# Mutating a Helical Minibinder Against a GlxA Family Regulator

The target is a GlxA family transcriptional regulator with an amidase domain, from Sphingomonadales; the sequence used may be a single domain.

Target: MLGNLSEPLHVAELARMCRLSPAYFVRAFANTVGVAPYAWFLGRRVARAQFLLANSELPLAQIALDCGFSDQAHFTNAFGKAVGTTPARWRKHAERS

Starting binder, 91 residues: SVRGELEKLRGQLRATIREIEAIKAKSDDDKFVVSAVLGGAEFILARVEALLADPDIDSPANVAATAKSQKQFSALKLFVRLAQIRVRANN

Structure prediction before any mutation:
Amino acid sequence: MLGNLSEPLHVAELARMCRLSPAYFVRAFANTVGVAPYAWFLGRRVARAQFLLANSELPLAQIALDCGFSDQAHFTNAFGKAVGTTPARWRKHAERS
Amino acid sequence: SVRGELEKLRGQLRATIREIEAIKAKSDDDKFVVSAVLGGAEFILARVEALLADPDIDSPANVAATAKSQKQFSALKLFVRLAQIRVRANN
Repeated sequence: MLGNLSEPLHVAELARMCRLSPAYFVRAFANTVGVAPYAWFLGRRVARAQFLLANSELPLAQIALDCGFSDQAHFTNAFGKAVGTTPARWRKHAERS
Repeated sequence: SVRGELEKLRGQLRATIREIEAIKAKSDDDKFVVSAVLGGAEFILARVEALLADPDIDSPANVAATAKSQKQFSALKLFVRLAQIRVRANN
């Protein structure tokens, strides 16, 4: 029912939403935007990984750990789903550009 | 065009991410809220960049994914504004 806020928001509803607990705010965000809560934490990890891939020579295993992934395999799978290619391939394209 | 729409959306997402990064949350609760909104914006941006990199950009699937990304961005803008208001009220 949070989706019923698609029309111009009423000021009172905005004030009420601003007073929600952090957990409820984030749940409302995830439900309305359509991004799972875990996925948006994943998005931050992926963005940090892209920066490290382009701006360092760190091994992929180290980048995975630095970005909070449990291992390189998990990182490669998650990166592939979010970005559309593997970290190794993405790094090569970034170096050639 | 699909490419033109995605390029515009990419620019809008990058600008929005800069707006979110400028939110000066002081409390841990507000920092958590801002971090969640930022993560969502970055996730949508990563999807848009992947669509722009797809050589089959005009496929029906990519047209649908583009429309989905546009709707997600519209909803994101709402929550960016709510986060700004929340932080201002708490600061």

The site is mostly helical, with a nonpolar patch formed by target Pro22, Phe25, Val26, Phe29, Val33 and Val35. Binder helix 2 crosses this patch and reaches target Arg44, while helix 3 touches the target from Leu14 to Gly34. All structures and mutational effects described here come from computational prediction rather than measurement.

## 1. S35D/A46I/I85E

The predicted effect of S35D/A46I/I85E on binding is favorable. Binder Asp35 forms a salt bridge with target Arg44, which serine only grazed, and Ile46 reaches target Ala82, where alanine had no steady partner. Binder position 85 loses its contact with target Cys18. The new charge pair and added packing plausibly outweigh that loss, though their contributions cannot be separated. This mutant becomes the working design.

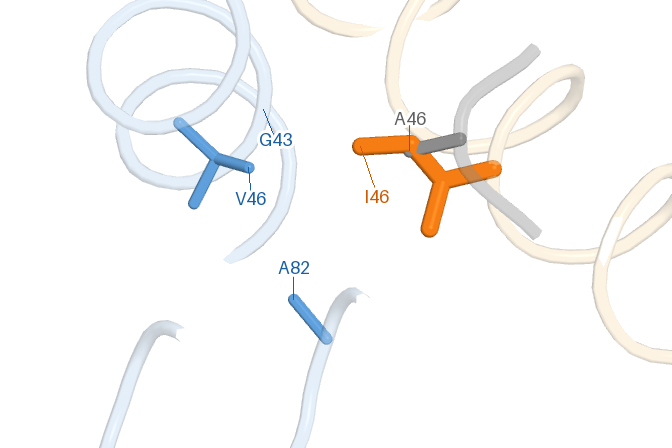
A46I beside target Gly43, Val46 and Ala82, with the old side chain gray, the new one orange and target residues blue. Dashes in these pictures mark polar contacts in a single prediction; the text goes by what most predictions agree on, which may be fewer bonds.

## 2. G40E/F43N/Q72N

The affinity of G40E/F43N/Q72N is estimated to be far below that of the working design. No reliable pose emerges, so only the old contacts offer clues. Binder Gly40 lay near target Phe29 and Trp40, an unpromising place for a charge. The asparagines remove a ring from target Val35 and Ala39 and shorten a side chain that hydrogen-bonded to the target backbone.

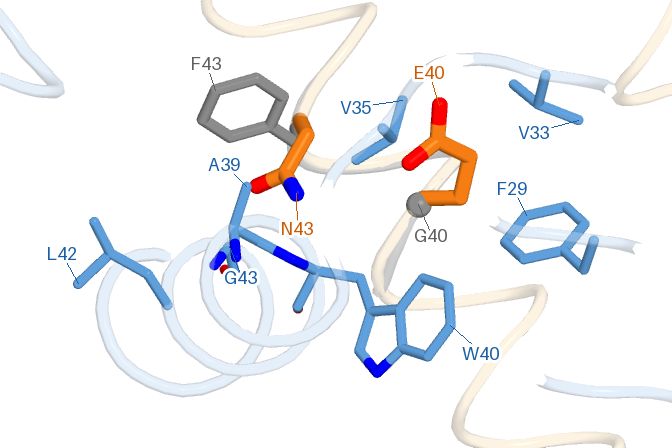
F43N and G40E, overlaid on the earlier pose, near target Phe29, Val35, Ala39 and Trp40.

## 3. A75Q/F79N/L82M

After A75Q/F79N/L82M, predicted affinity is much lower, and the binder cannot be placed with confidence. Binder Phe79 had covered target Phe25 and Phe29, flanked by Ala75 on target Thr32 and Val33 and by Leu82 near target Leu14. Polar amides probably suit this greasy surface poorly.

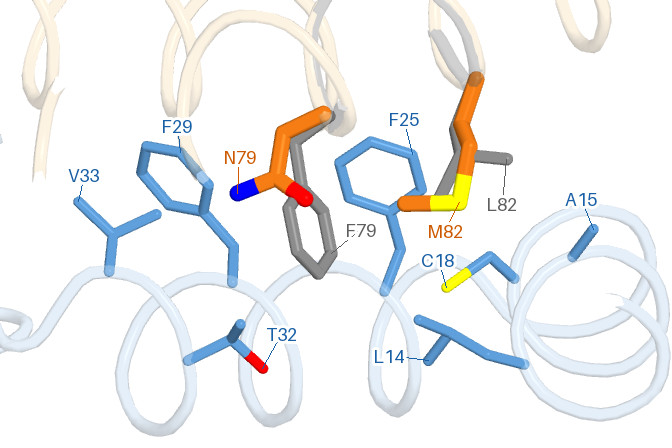
F79N and L82M, overlaid on the earlier pose, with target Leu14, Cys18, Phe25 and Phe29.

## 4. A36G/L38F/R86K

For A36G/L38F/R86K, the computed change in binding is a large decrease, leaving the pose uncertain. Glycine removes the methyl group that rested on target Val26 and Trp40, and may destabilize the helix. The other mutations could disturb binder Leu38's packing against target Arg44 and binder Arg86's hydrogen bonds to the backbone of target Cys18 and Arg19.

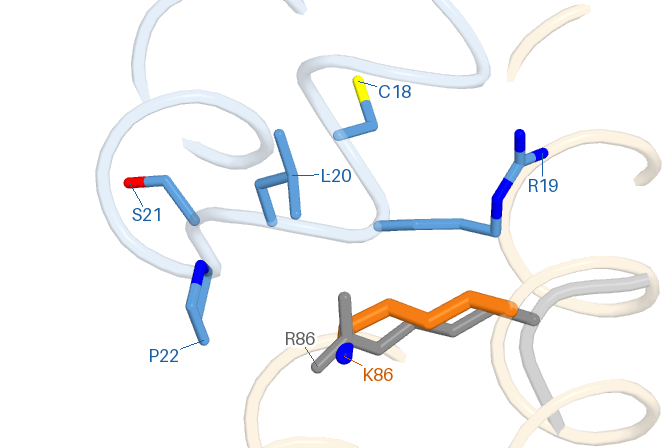
R86K beside target residues Cys18 through Pro22.

## 5. I46D/Q72M/A83R

I46D/Q72M/A83R is predicted to compromise binding severely. The complex is too uncertain to inspect, but each mutation has a possible cost. Aspartate brings charge to the contact with target Ala82, methionine cannot reproduce glutamine's hydrogen bonds to the backbone of target Val33 and Gly34, and arginine may crowd target Phe25.

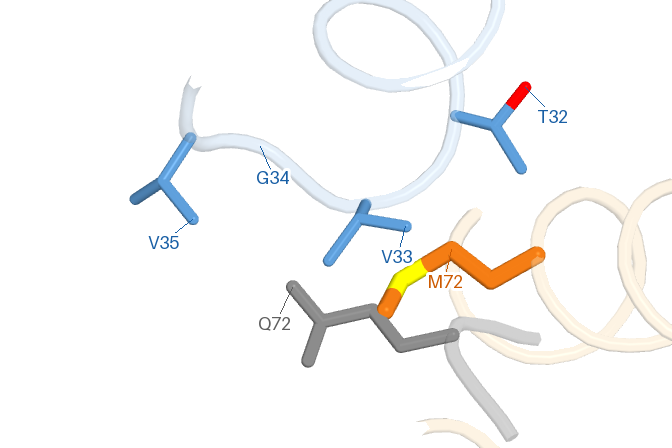
Q72M beside target Thr32, Val33, Gly34 and Val35.

## 6. I20L/E42Q/F43Y

The I20L/E42Q/F43Y mutant is expected to bind more tightly than the working design. Binder Gln42 hydrogen-bonds to target Arg44 and rests on Ala47, both of which glutamate only brushed. Binder Tyr43 lies against target Ala39 and Gly43, while binder Leu20 makes no lasting contact.

Nearby, binder Ile46 gains target Val83, and binder Arg47 bonds to the backbone of target Lys81 and Ala82, although binder Gln72 loses its bond to target Gly34. Helix 2 appears better seated, and all three mutations are carried forward.

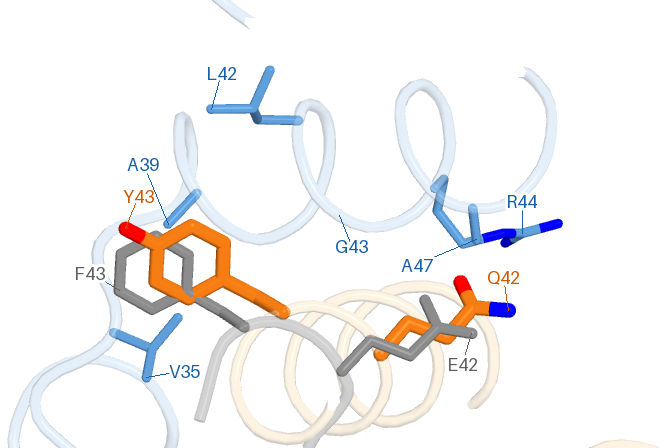
F43Y and E42Q with target Ala39, Gly43, Arg44 and Ala47.

## 7. V33I/Y43Q/K77E

The prediction for V33I/Y43Q/K77E is strongly unfavorable. Binder Ile33 keeps valine's partners, and position 77 stays off the interface. Binder Gln43 touches target Val35 instead of Ala39 and Gly43, and binder Leu38 and Ile46 both lose packing. Removing the ring may unsettle helix 2.

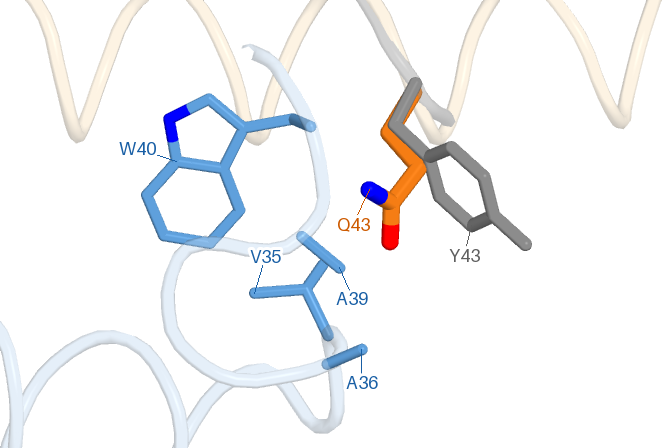
Y43Q near target Val35, Ala39 and Trp40, with the old binder overlaid on the new pose.

## 8. D29L/G40D/Y43L

Estimated affinity for D29L/G40D/Y43L falls far short of the working design's, with no dependable pose. Binder Asp29 had touched target Pro22. As in mutant 2, an acid at binder position 40 accompanies loss of the ring at 43, and either could spoil the fit to the nonpolar patch.

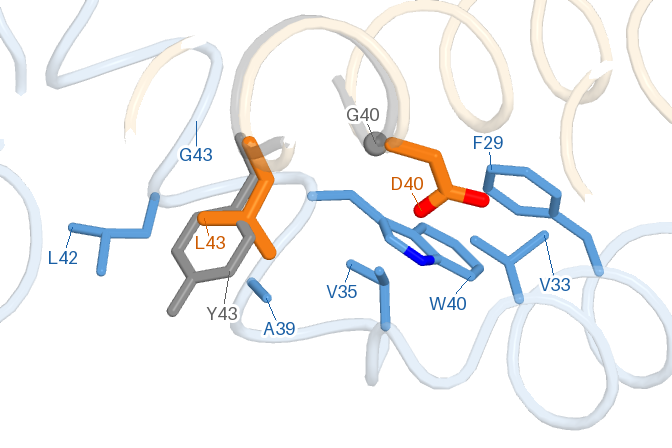
Y43L and G40D, overlaid on the earlier pose, near target Phe29, Ala39, Trp40 and Gly43.

## 9. D29N/V37L/E85Q

After D29N/V37L/E85Q, modelled affinity is much lower. Binder Asn29 still touches target Pro22, Leu37 still meets target Phe25 and Phe29, and Gln85 has no steady partner. Elsewhere, contacts with target Thr32 and Lys81 are lost. The longer leucine might shift the binder, but the contacts do not clearly explain so large a drop.

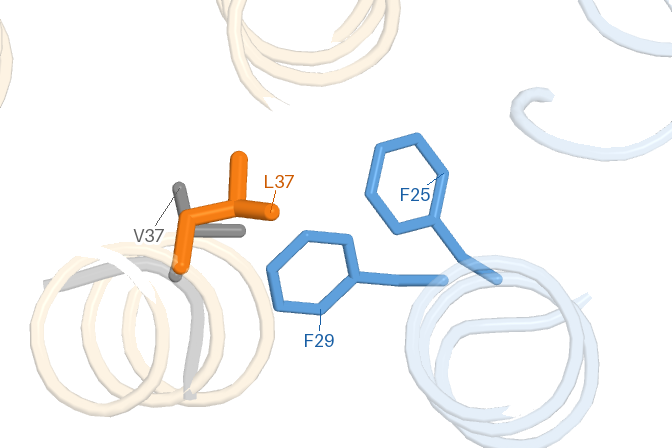
V37L beside target Phe25 and Phe29.

## 10. D29N/F79Y/R86K

For D29N/F79Y/R86K, the computed change in binding is a decrease. Binder Tyr79 adds hydrogen bonds to target Thr32 and the backbone of Ala28. However, binder Lys86 loses arginine's backbone bonds and puts positive charge near target Arg19, while binder Asn29 loosens from target Pro22. These costs may exceed any benefit from the hydroxyl.

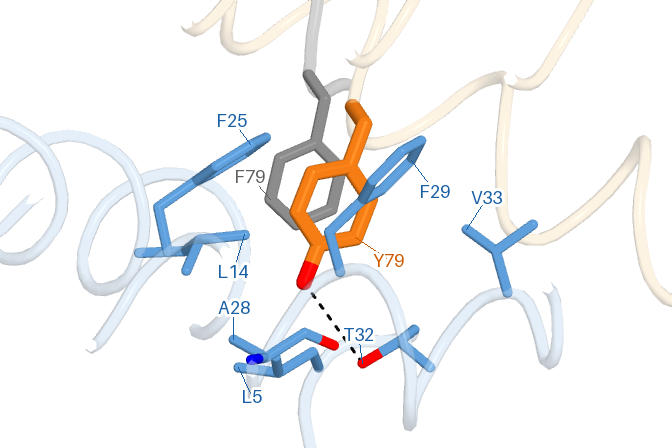
F79Y among target Leu14, Phe25, Ala28, Phe29 and Thr32.

## 11. G39S/I46E/F79L

G39S/I46E/F79L would be expected to impair binding greatly, and no convincing complex results. Binder Ile46 had nestled among target Val46, Ala82 and Val83, a likely mismatch for glutamate. Leucine gives up aromatic packing on target Phe25 and Phe29, and serine may lack room opposite target Trp40 and Gly43.

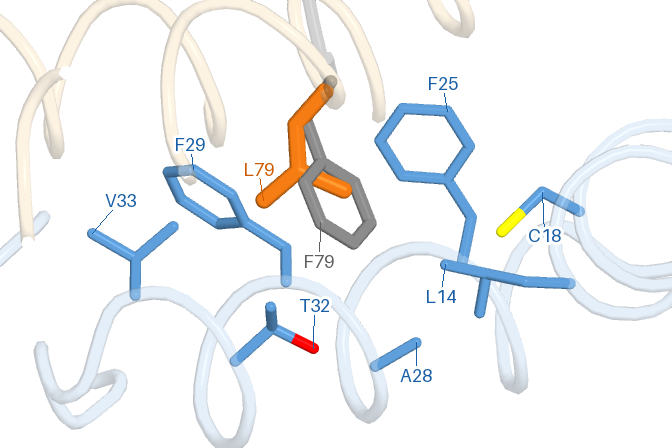
F79L, overlaid on the earlier pose, with target Phe25, Ala28, Phe29 and Thr32.

## 12. G40V/I46V/L78Y

The G40V/I46V/L78Y mutant is predicted to bind far less tightly than the working design. Binder Val40 now meets target Phe29, Val35 and Trp40, binder Val46 keeps isoleucine's partners, and Tyr78 reaches target Leu2 and Leu9. Yet binder Val37, Ile44 and Gln72 each lose an interaction. Added bulk may create contacts locally while disturbing the wider fit.

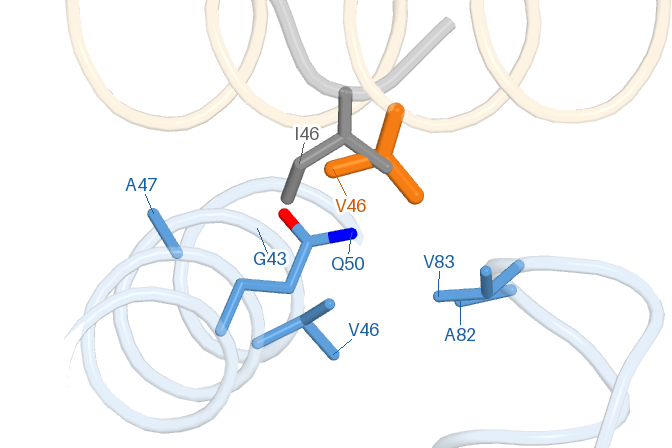
I46V near target Gly43, Val46, Ala82 and Val83.

## 13. V33I/Q42E/R47N

The modelled effect of V33I/Q42E/R47N on binding is unfavorable. Binder Ile33 retains target Pro22 and Phe25, and Glu42 forms a salt bridge with target Arg44. The shorter binder Asn47 loses the backbone bonds to target Lys81 and Ala82, a loss the new charge pair may not repay.

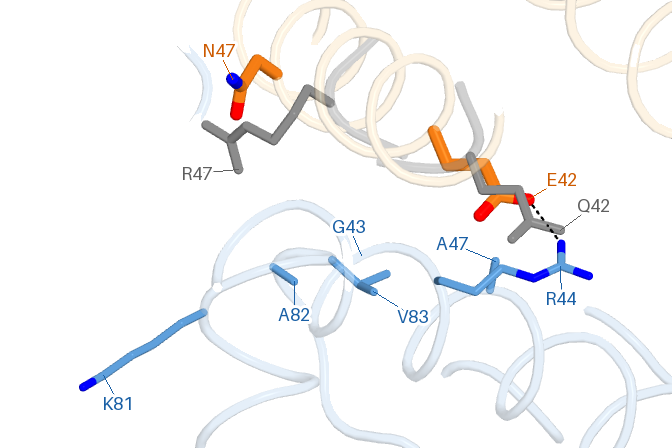
Q42E and R47N with target Arg44, Ala47, Lys81 and Ala82.

## 14. V33W/F79M/A83V

The estimated affinity of V33W/F79M/A83V is far lower than the working design's, and its placement is unresolved. All three original binder residues lay on or near target Phe25. Enlarging two and removing the ring from the third probably disrupts the fit around it.

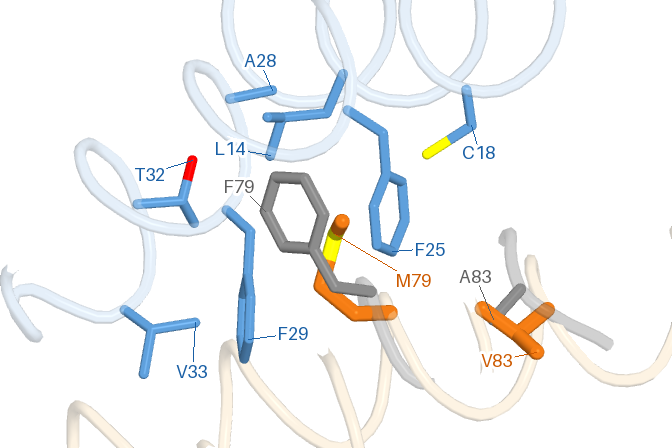
F79M and A83V near target Cys18, Phe25 and Phe29.

## 15. L51R/A53L/D56N

After L51R/A53L/D56N, predicted affinity is higher. Binder positions 51 and 56 have no steady target contact before or after, and Leu53 only skims target Val83 and Thr85. Binder Ala50 gains packing against target Val83, while Arg86 leaves target Phe25. These small changes explain little, so the benefit may be indirect. All three mutations join the working design.

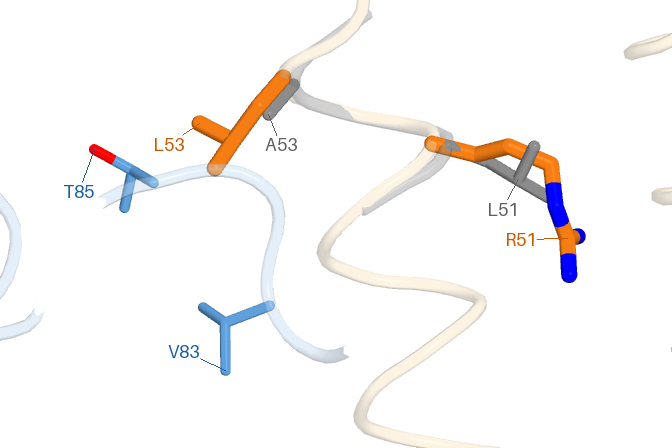
A53L and L51R with target Val83 and Thr85, the old binder overlaid on the new pose.

## 16. A75Y/L76I/L82H

For A75Y/L76I/L82H, computed binding decreases. Binder Tyr75 keeps target Thr32 but loses Val33, and Ile76 moves from target Phe29 to Val33. Binder His82 trades target Leu14 for Ala15 and Cys18. The altered shapes and more polar histidine probably match the surface less well.

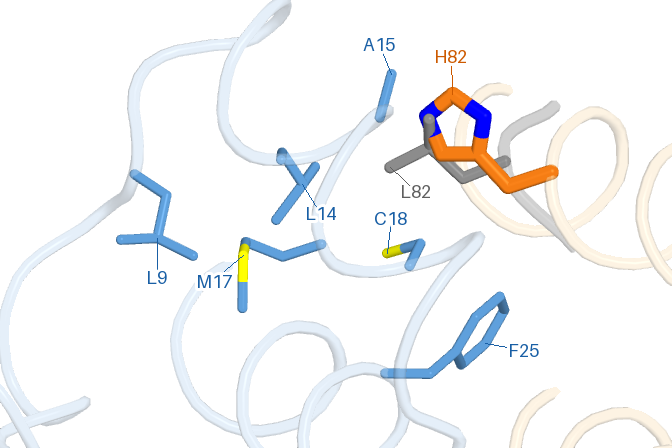
L82H among target Leu14, Ala15, Cys18 and Phe25.

## 17. D29A/L38E/E49A

D29A/L38E/E49A is expected to weaken binding sharply. Binder Ala29 still touches target Pro22, Glu38 keeps its packing and adds a salt bridge with target Arg44, and Ala49 loses only a glancing contact with target Gln50. The contacts leave the result unexplained, although a second acid beside binder Asp35 could bring repulsion.

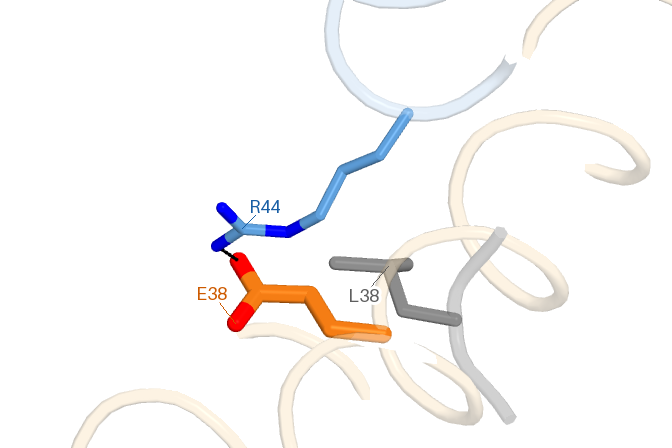
L38E beside target Arg44.

## What the target wants

The best design is mutant 15, which combines S35D/A46I/I85E, I20L/E42Q/F43Y and L51R/A53L/D56N. It is predicted to bind far better than the starting binder, with a confidently modelled interface.

Final binder: SVRGELEKLRGQLRATIRELEAIKAKSDDDKFVVDAVLGGAQYILIRVEARLLDPNIDSPANVAATAKSQKQFSALKLFVRLAQERVRANN

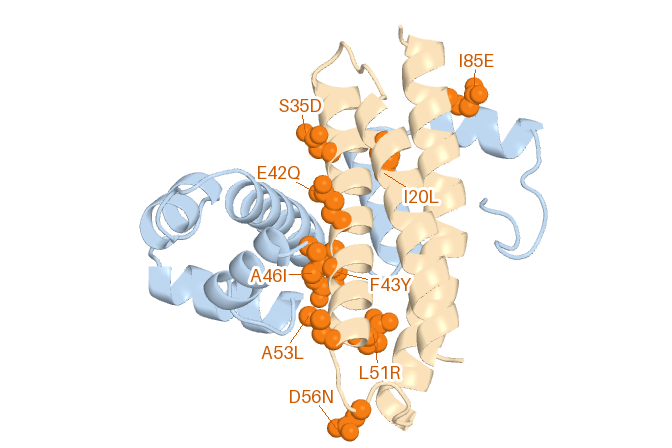
The final complex, with the target pale blue, the binder pale orange and side chains that differ from the start as orange spheres.

Because every mutant changes three residues, preferences at single positions remain inferences. The predictions favor a closely fitted nonpolar center, with binder Val33, Val37, Leu76, Phe79 and Leu82 around target Phe25 and Phe29. They also favor an aromatic ring at binder position 43, isoleucine at 46, and small residues at 36, 39, 40, 75 and 83.

Around that center, they favor binder Asp35 paired with target Arg44, neutral binder Gln42 nearby, and long hydrogen-bond donors (binder Arg47, Gln72 and Arg86) reaching the target backbone. They disfavor acids facing nonpolar surfaces, loss of the rings at binder positions 43 and 79, and extra bulk where the helices sit close. An added salt bridge or hydrogen bond does not ensure better predicted binding, so each must be weighed against the fit of the whole interface.